The target is an HTH cro/C1-type domain-containing protein from Anaerococcus, and the sequence used may represent a single domain of it. Its binding site spanned helical surfaces and adjoining loops, and the binder was an antibody Fv.

Target sequence: MKINSLKIKMIMLEKGYNNGTLADKMGSTRQWLGAVLNRGHATMNYISKLAKALDVEPKEIIKPED

Starting Fv: VH: QVQLQESGPGLVKPSETLSLTCTVSGGFGDGIQWSWIRQPPGKGLEWIGYILGDGSAVYNPSLKSRVTISVDTAKNQFSLNLNSVTAADTAVYYCARAVYRPSSSPSSDELDVVWGQGTPVTVSS VL: DIVMTQSPLSLPVTPGEPASMSCRSSQSLLSDDGLNWLDWYLQKPGQSPQLLIYLASNRASGVSDRFSGSGSGTNFTLKISRVEAEDVGVYYCMQNLQLPFTFGPGTKVDIK

Modelled complex:
Amino acid sequence: MKINSLKIKMIMLEKGYNNGTLADKMGSTRQWLGAVLNRGHATMNYISKLAKALDVEPKEIIKPED
Amino acid sequence: QVQLQESGPGLVKPSETLSLTCTVSGGFGDGIQWSWIRQPPGKGLEWIGYILGDGSAVYNPSLKSRVTISVDTAKNQFSLNLNSVTAADTAVYYCARAVYRPSSSPSSDELDVVWGQGTPVTVSS
Amino acid sequence: DIVMTQSPLSLPVTPGEPASMSCRSSQSLLSDDGLNWLDWYLQKPGQSPQLLIYLASNRASGVSDRFSGSGSGTNFTLKISRVEAEDVGVYYCMQNLQLPFTFGPGTKVDIK
Repeated sequence: MKINSLKIKMIMLEKGYNNGTLADKMGSTRQWLGAVLNRGHATMNYISKLAKALDVEPKEIIKPED
Repeated sequence: QVQLQESGPGLVKPSETLSLTCTVSGGFGDGIQWSWIRQPPGKGLEWIGYILGDGSAVYNPSLKSRVTISVDTAKNQFSLNLNSVTAADTAVYYCARAVYRPSSSPSSDELDVVWGQGTPVTVSS
Repeated sequence: DIVMTQSPLSLPVTPGEPASMSCRSSQSLLSDDGLNWLDWYLQKPGQSPQLLIYLASNRASGVSDRFSGSGSGTNFTLKISRVEAEDVGVYYCMQNLQLPFTFGPGTKVDIK
């Protein structure tokens, strides 16, 4: 699924997360989270974990195809 | 030790579809990236695309109109289809797995990348 | 696309001596979290590529500590502290910061 990396980074700034602290909250790694944000692409399961950690709905961070 | 094995025909006629399958050991979880890469004879490497375990794929724009990557988690396989091949598609085709996992070791082991042995494909009449 | 270049394209070496090669990218590979998204691979004769270094400076599991990576931004270096006969092959750098992922043309290392 495509994700809106810029919007995710803005939410992270608002809530005081960096890649390390958010990845820890998700049970992920900062390197994989960094890769996901750089590429704008992740599984729905990963997106669900990310949305939960940021306290947002998945729809807020998914990017429409095309 | 994880192994990947490419399979498929070594000879494909021009204008036909090249179809390859990569059989893998292990599951399809988060943080796993399943890639196809090719290497024309005597030349460098070209990234074709990757697929995630949920079937979400991304492709090199240079091939996007002709390429499809798919996954069959029940068979532990992912596949490459390249339509309308020409002699320029002659190459060794590699599948690869990149595994991202939490690491207690700060210097290594967070990323593990394994390539298949490669399968040569010739496009010729 | 990010264009990757490597120098030298051919590197004759003597066993026991150090070796060094460079990789250059057309755009910075440094992401805003401080990581450089540059990997190094070795393709030995007749084999598939194997990962040596990821994120510019981290050795992959099982890779000898004779190999080290350094650099940031657009300039990267791979060093072999003491060349062994098994080190012959083609060394590729690859950027995986952004899609499409792109490889350099390779540095071919041969025993002289």

All structures and binding outcomes reported here were computed, not measured. Numbering is sequential along each chain, rather than by an antibody scheme. Binder residues are marked VH or VL, and unmarked residues belong to the target.

In the starting model, CDR-H1 and CDR-H2 covered the target's H41–T43 loop and the following helix, while CDR-H3 reached T29, Q31 and W32. The VL loops met K9, N19 and the stretch from R30 to R39. Each trial was made on, and compared with, the current lead, initially the starting Fv.

## Trial 1: VH D54N

VH D54N reduced predicted binding sharply. In CDR-H2, VH D54 had packed against T43 and hydrogen-bonded to the backbone of M44, whereas the variant could not be placed with confidence. M44 lies at the start of a helix, where exposed backbone NH groups suit a carboxylate, so the neutral amide was probably a poorer partner.

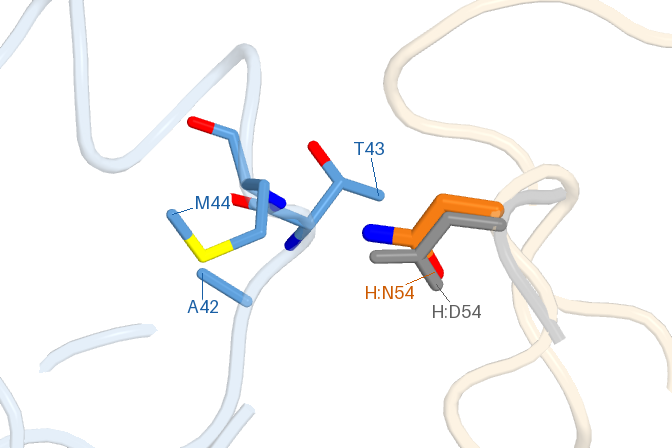
VH D54N laid onto the earlier design's pose near A42, T43 and M44, with the old side chain gray, the new one orange and target residues blue. Here and below, any dashes link polar atoms that lie close in one sampled model; the text follows the consensus of the predictions, so the two can differ.

## Trial 2: VH P102S and VL L99H

With VH P102S and VL L99H, predicted binding was improved, and the variant became the current lead. In CDR-L3, VL H99 packed on R39, which leucine had only grazed. In CDR-H3, serine gave up most of the proline's contact with T29. Elsewhere, VH Y50 packed on H41, and VH D30 gained Y46 but lost its hydrogen bond to T43. A flat imidazole may suit the arginine side chain, although neither substitution was tested alone.

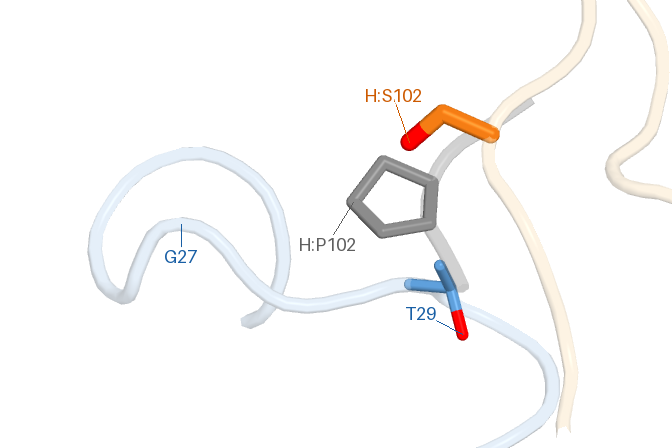
VH P102S with target G27 and T29.

## Trial 3: VH A98M

VH A98M came out behind in the prediction. Neither residue at this CDR-H3 position made steady contact with the target, and VH D30 and VH Q33 even gained contacts with T43 and W32, respectively. The contacts did not explain the loss.

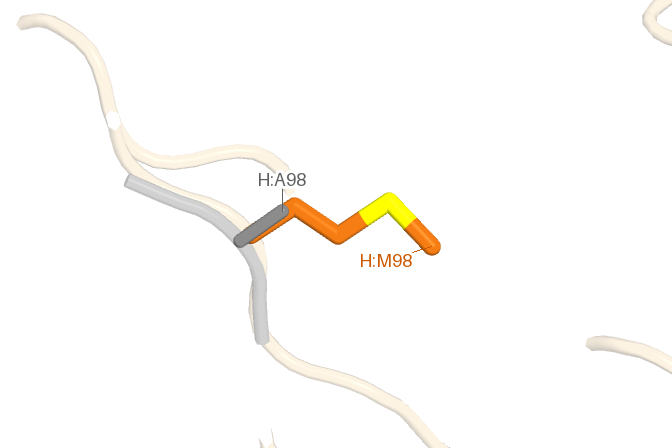
VH A98M, with no target residue close enough to be drawn.

## Trial 4: VL S31Q/L97R

Predicted binding fell steeply with VL S31Q/L97R. Both positions faced N38, which VL S31 in CDR-L1 had brushed and VL L97 in CDR-L3 had packed against. The variant had no reliable pose. Longer side chains may have crowded this spot, but the trial could not separate their effects.

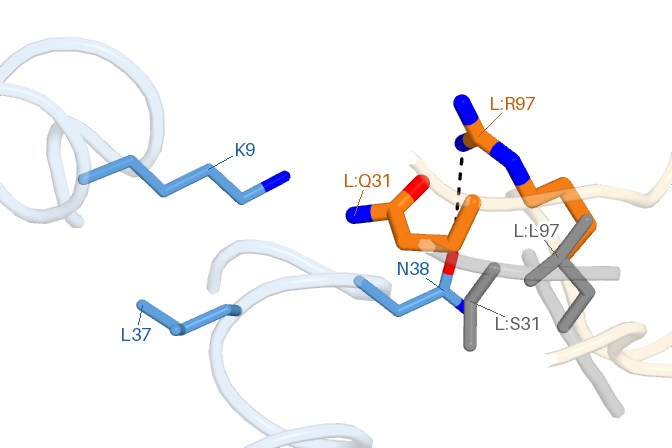
VL S31Q/L97R with target K9, L37 and N38.

## Trial 5: VL L97P

VL L97P reduced predicted binding. Leucine's packing on N38 gave way to marginal contact with N38 and R39, and VH Y50 left H41. New contacts with R30 and Q31 elsewhere did not compensate. Proline probably lacked the reach to cover N38 and may also have altered the loop.

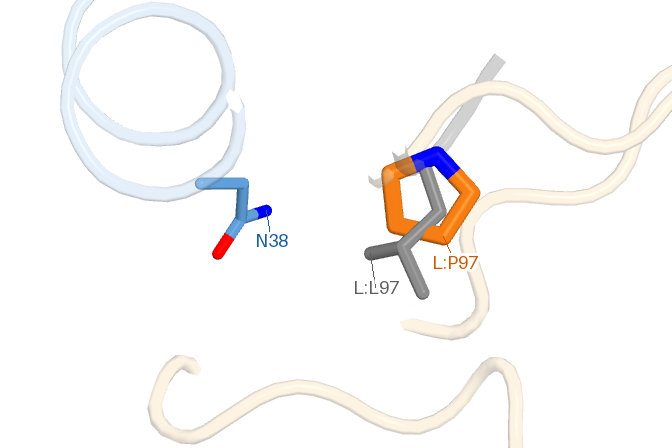
VL L97P with target N38.

## Trial 6: VH S108Q and VL F101L

The combination of VH S108Q and VL F101L fell behind the current lead in the prediction. VH position 108 made no steady target contact with either residue. In CDR-L3, VL F101 had packed on R39, which leucine scarcely reached. Despite a new hydrogen bond from VL N96 to R39, losing an aromatic face against that arginine was a plausible cause, though not an isolated one.

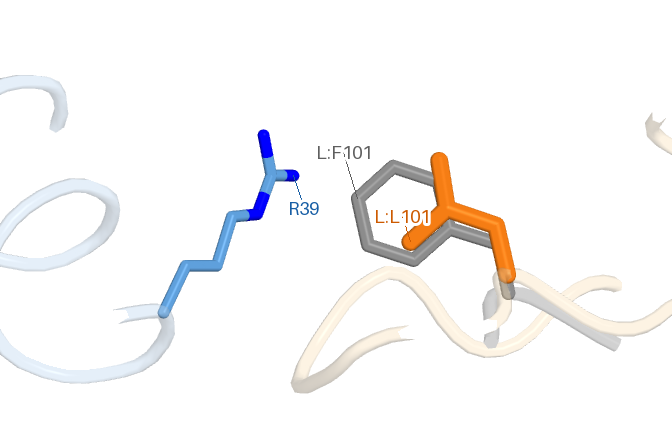
VL F101L with target R39.

## Trial 7: VL S31W/D32S

VL S31W/D32S greatly reduced predicted binding. These CDR-L1 substitutions placed a bulky indole where serine had lightly touched N38, and removed the carboxylate that formed a salt bridge with K9. No dependable pose emerged, so crowding, the lost charge or both could have been responsible.

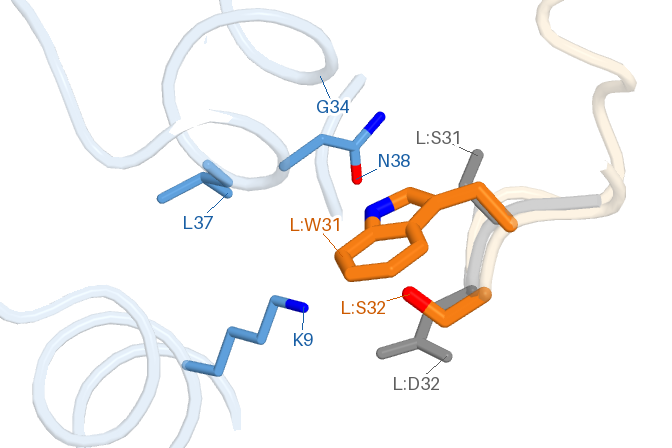
VL S31W/D32S laid onto the earlier design's pose near target K9, G34, L37 and N38.

## Trial 8: VL W37L

VL W37L came out far behind in the prediction. The CDR-L1 tryptophan had lain against G34 and A35, and with leucine the complex could not be modelled confidently. These small residues leave a shallow patch on the target helix, which a broad indole probably covered better than a shorter, branched side chain.

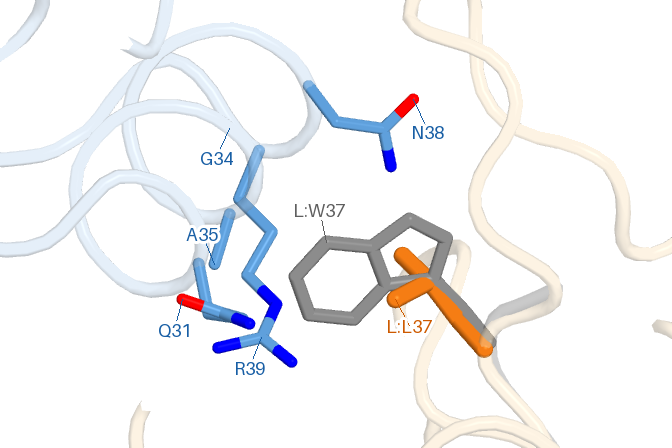
VL W37L with target Q31, G34, A35, N38 and R39.

## Trial 9: VL L97Q/H99Q

For VL L97Q/H99Q, predicted binding was much reduced. VL Q97 replaced packing on N38 with backbone and side-chain hydrogen bonds, while VL Q99 only skimmed R39 and H41. The backbone hydrogen bond from VL N96 to R39 disappeared, as did the contacts of VH Y50 and VH S56 with H41. The new polar contacts apparently could not offset the looser fit around R39 and H41.

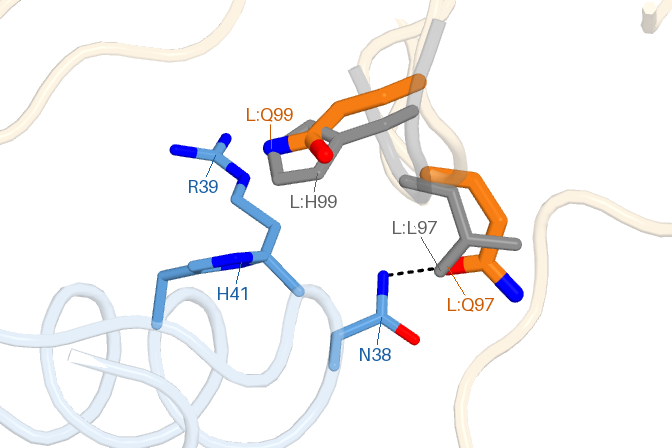
VL L97Q/H99Q with target N38, R39 and H41.

## Trial 10: VH G31F and VL W37Y

VH G31F with VL W37Y produced a large reduction in predicted binding. In CDR-H1, phenylalanine packed on S28, W32 and Y46, where glycine had merely grazed W32. VL Y37 kept A35 and hydrogen-bonded to N38, but no longer covered G34. VH D30 lost Y46, VH L52 lost H41, and VL D33 lost its hydrogen bond to N19. These scattered losses suggested a shifted fit that either substitution might have caused.

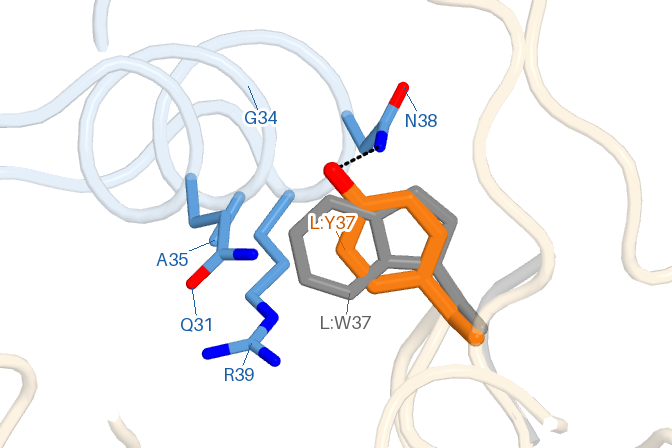
VL W37Y with target Q31, G34, A35, N38 and R39.

## Trial 11: VL L97R

On its own, VL L97R reduced predicted binding. Like proline, arginine made only glancing contact with N38 and R39, again suggesting that leucine's packing on N38 mattered. The loss was smaller than in trial 4, implying that VL S31Q had added to the loss in that pair.

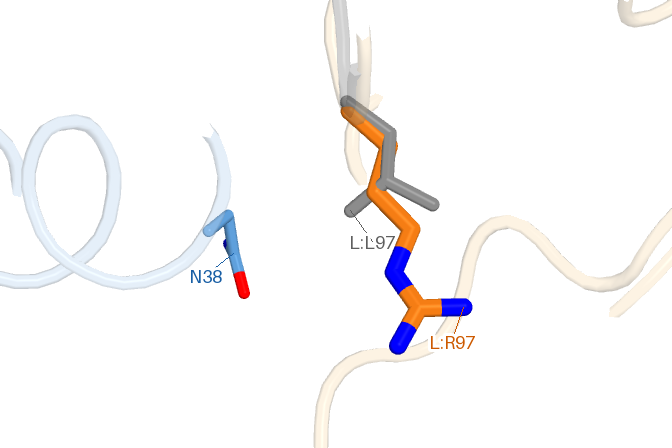
VL L97R with target N38.

## Trial 12: VH V99T/E110W

VH V99T/E110W came out ahead in the prediction and became the current lead. Neither CDR-H3 position had steady target contact in the previous lead. VH T99 still had none, but VH W110 packed on Q31 and W32. Hydrogen bonds formed from VH Y100 to R39, the VH R101 backbone to T29, and VH D30 to T43. Meanwhile, VH Q33 lost R39, VH Y50 lost H41, and VH Y100 lost Q31. The added aromatic surface offered a likely explanation, although the threonine may have helped shape the loop.

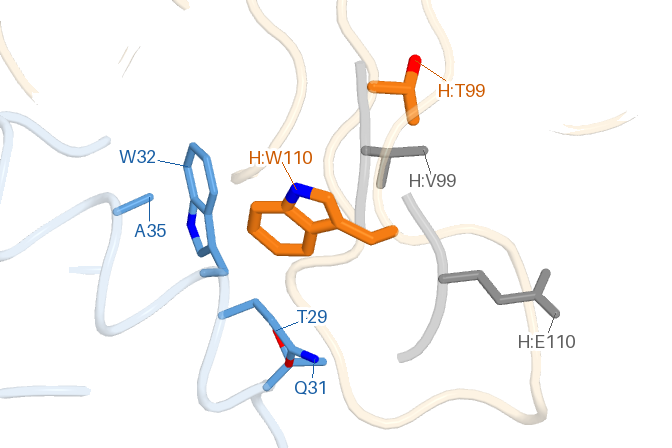
VH V99T/E110W with target T29, Q31, W32 and A35.

## Trial 13: VH R101E and VL F101Y

Predicted binding dropped sharply with VH R101E and VL F101Y. VH R101 had packed on T29 and bonded to it through the backbone, while VL F101 had rested on R39. The variant yielded no trustworthy pose. Either the charge reversal in CDR-H3 or the added hydroxyl near R39 might have disturbed the interface.

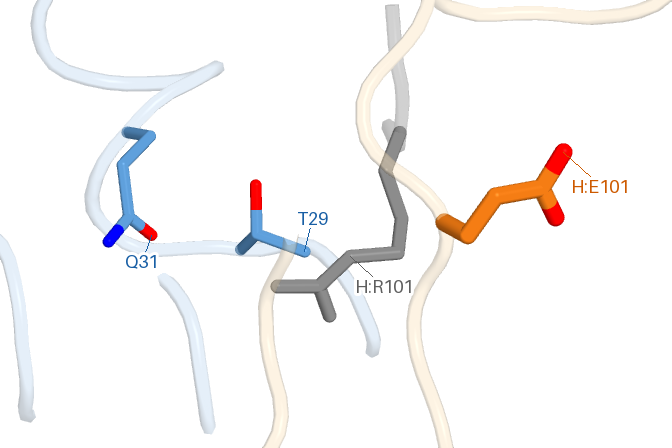
VH R101E with target T29 and Q31.

## Trial 14: VH L52F

VH L52F improved predicted binding and was carried forward. In CDR-H2, phenylalanine retained leucine's packing on H41, A42 and T43 and also reached W32. The larger ring appeared to bridge the target's loop and its helical tryptophan without displacing other contacts.

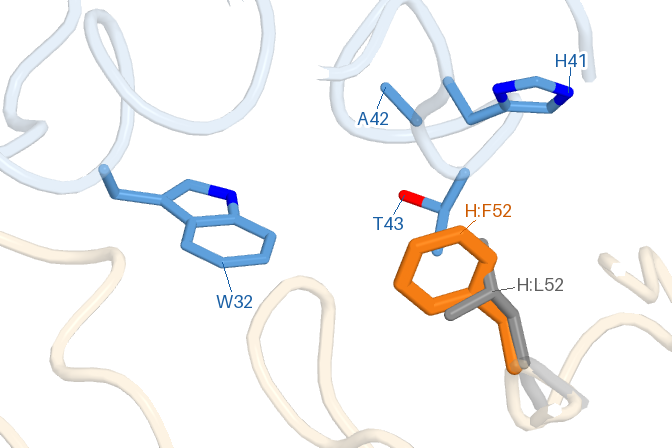
VH L52F with target W32, H41, A42 and T43.

## Trial 15: VH D30I and VL L55F

Together, VH D30I and VL L55F came out far behind in the prediction. VH D30 had hydrogen-bonded to T43 and N45, packed on N45 and Y46, and formed a salt bridge with K49. Isoleucine kept none of these. In CDR-L2, VL F55 lost leucine's faint contact with Q31, and elsewhere VL D33 lost N19. Removal of the aspartate's polar network was the likelier cause, though it was not tested alone.

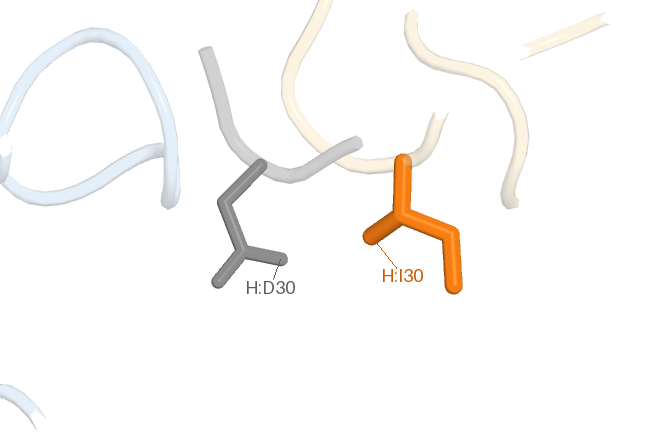
VH D30I, with the old binder laid onto the new pose and no target residue close enough to be drawn.

## Trial 16: VH Y100R/S104G

VH Y100R/S104G reduced predicted binding by a wide margin. VH Y100 had packed on W32 and R39 and hydrogen-bonded to R39, while VH S104 had bonded to the G27 backbone. The variant's placement was uncertain. Arginine may have been repelled by R39, and glycine may have loosened CDR-H3.

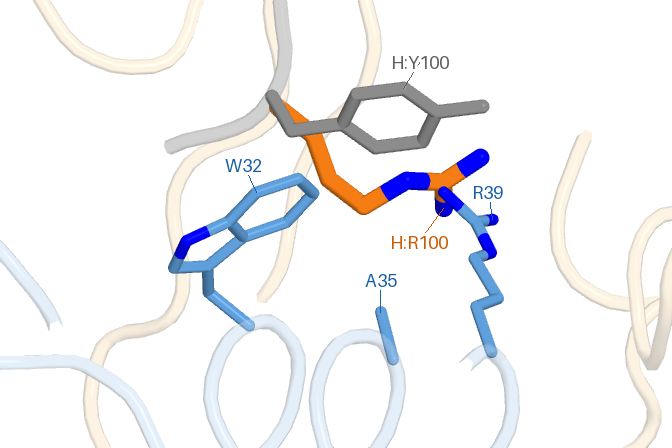
VH Y100R laid onto the earlier design's pose near target W32, A35 and R39.

## Trial 17: VH G31L

With VH G31L, predicted binding was reduced. Leucine packed on W32 more fully than glycine had, but neighboring VH D30 lost Y46 and its salt bridge with K49, and VH F52 lost H41. Similar losses at Y46 and H41 had accompanied VH G31F, suggesting that bulk here displaced useful neighbors.

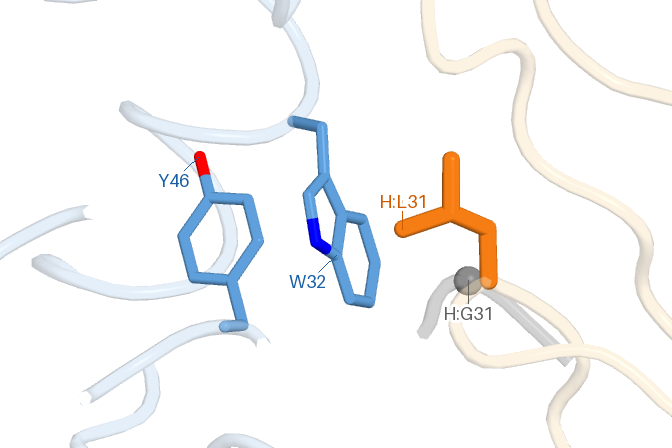
VH G31L with target W32 and Y46.

## Resulting design and target preferences

The best design was the lead from trial 14, carrying VH L52F/V99T/P102S/E110W and VL L99H. Its predicted binding was greatly improved over the starting Fv, and its interface was modelled with confidence.

Final Fv: VH: QVQLQESGPGLVKPSETLSLTCTVSGGFGDGIQWSWIRQPPGKGLEWIGYIFGDGSAVYNPSLKSRVTISVDTAKNQFSLNLNSVTAADTAVYYCARATYRSSSSPSSDWLDVVWGQGTPVTVSS VL: DIVMTQSPLSLPVTPGEPASMSCRSSQSLLSDDGLNWLDWYLQKPGQSPQLLIYLASNRASGVSDRFSGSGSGTNFTLKISRVEAEDVGVYYCMQNLQHPFTFGPGTKVDIK

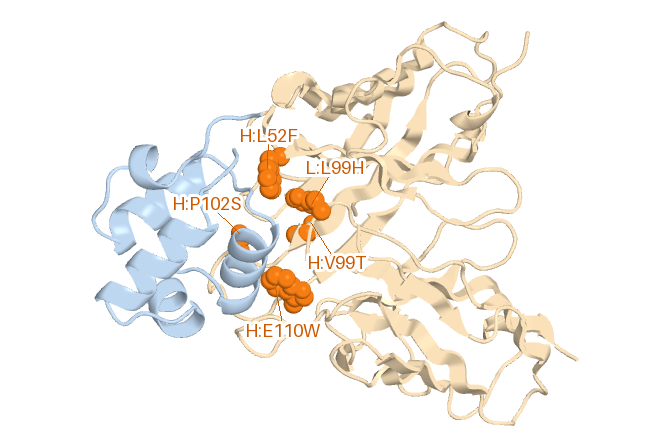
The whole final complex, with the target pale blue, the binder pale orange and side chains that differ from the start as orange spheres.

The predictions favored aromatic coverage of the target's helical face and adjoining loop. Single substitutions supported phenylalanine at VH 52, spanning W32 and H41–T43, and tryptophan at VL 37, over G34 and A35. They also supported leucine at VL 97 against N38, aspartate at VH 54 beside the M44 backbone, and the small residues VH G31 and VH A98.

Evidence from paired substitutions was less direct. It pointed to VH W110 against Q31 and W32, and to the rings of VH Y100, VL H99 and VL F101 around R39. It also favored keeping the carboxylates of VH D30 and VL D32 opposite K49 and K9.

The changes to avoid, on these predictions, were neutralizing those aspartates, shrinking or removing the interface rings, replacing VL L97 with proline or a long polar residue, and adding bulk at position 31 of either chain. Extra packing was favored where it filled available space, but not where it cost the polar contacts beside it.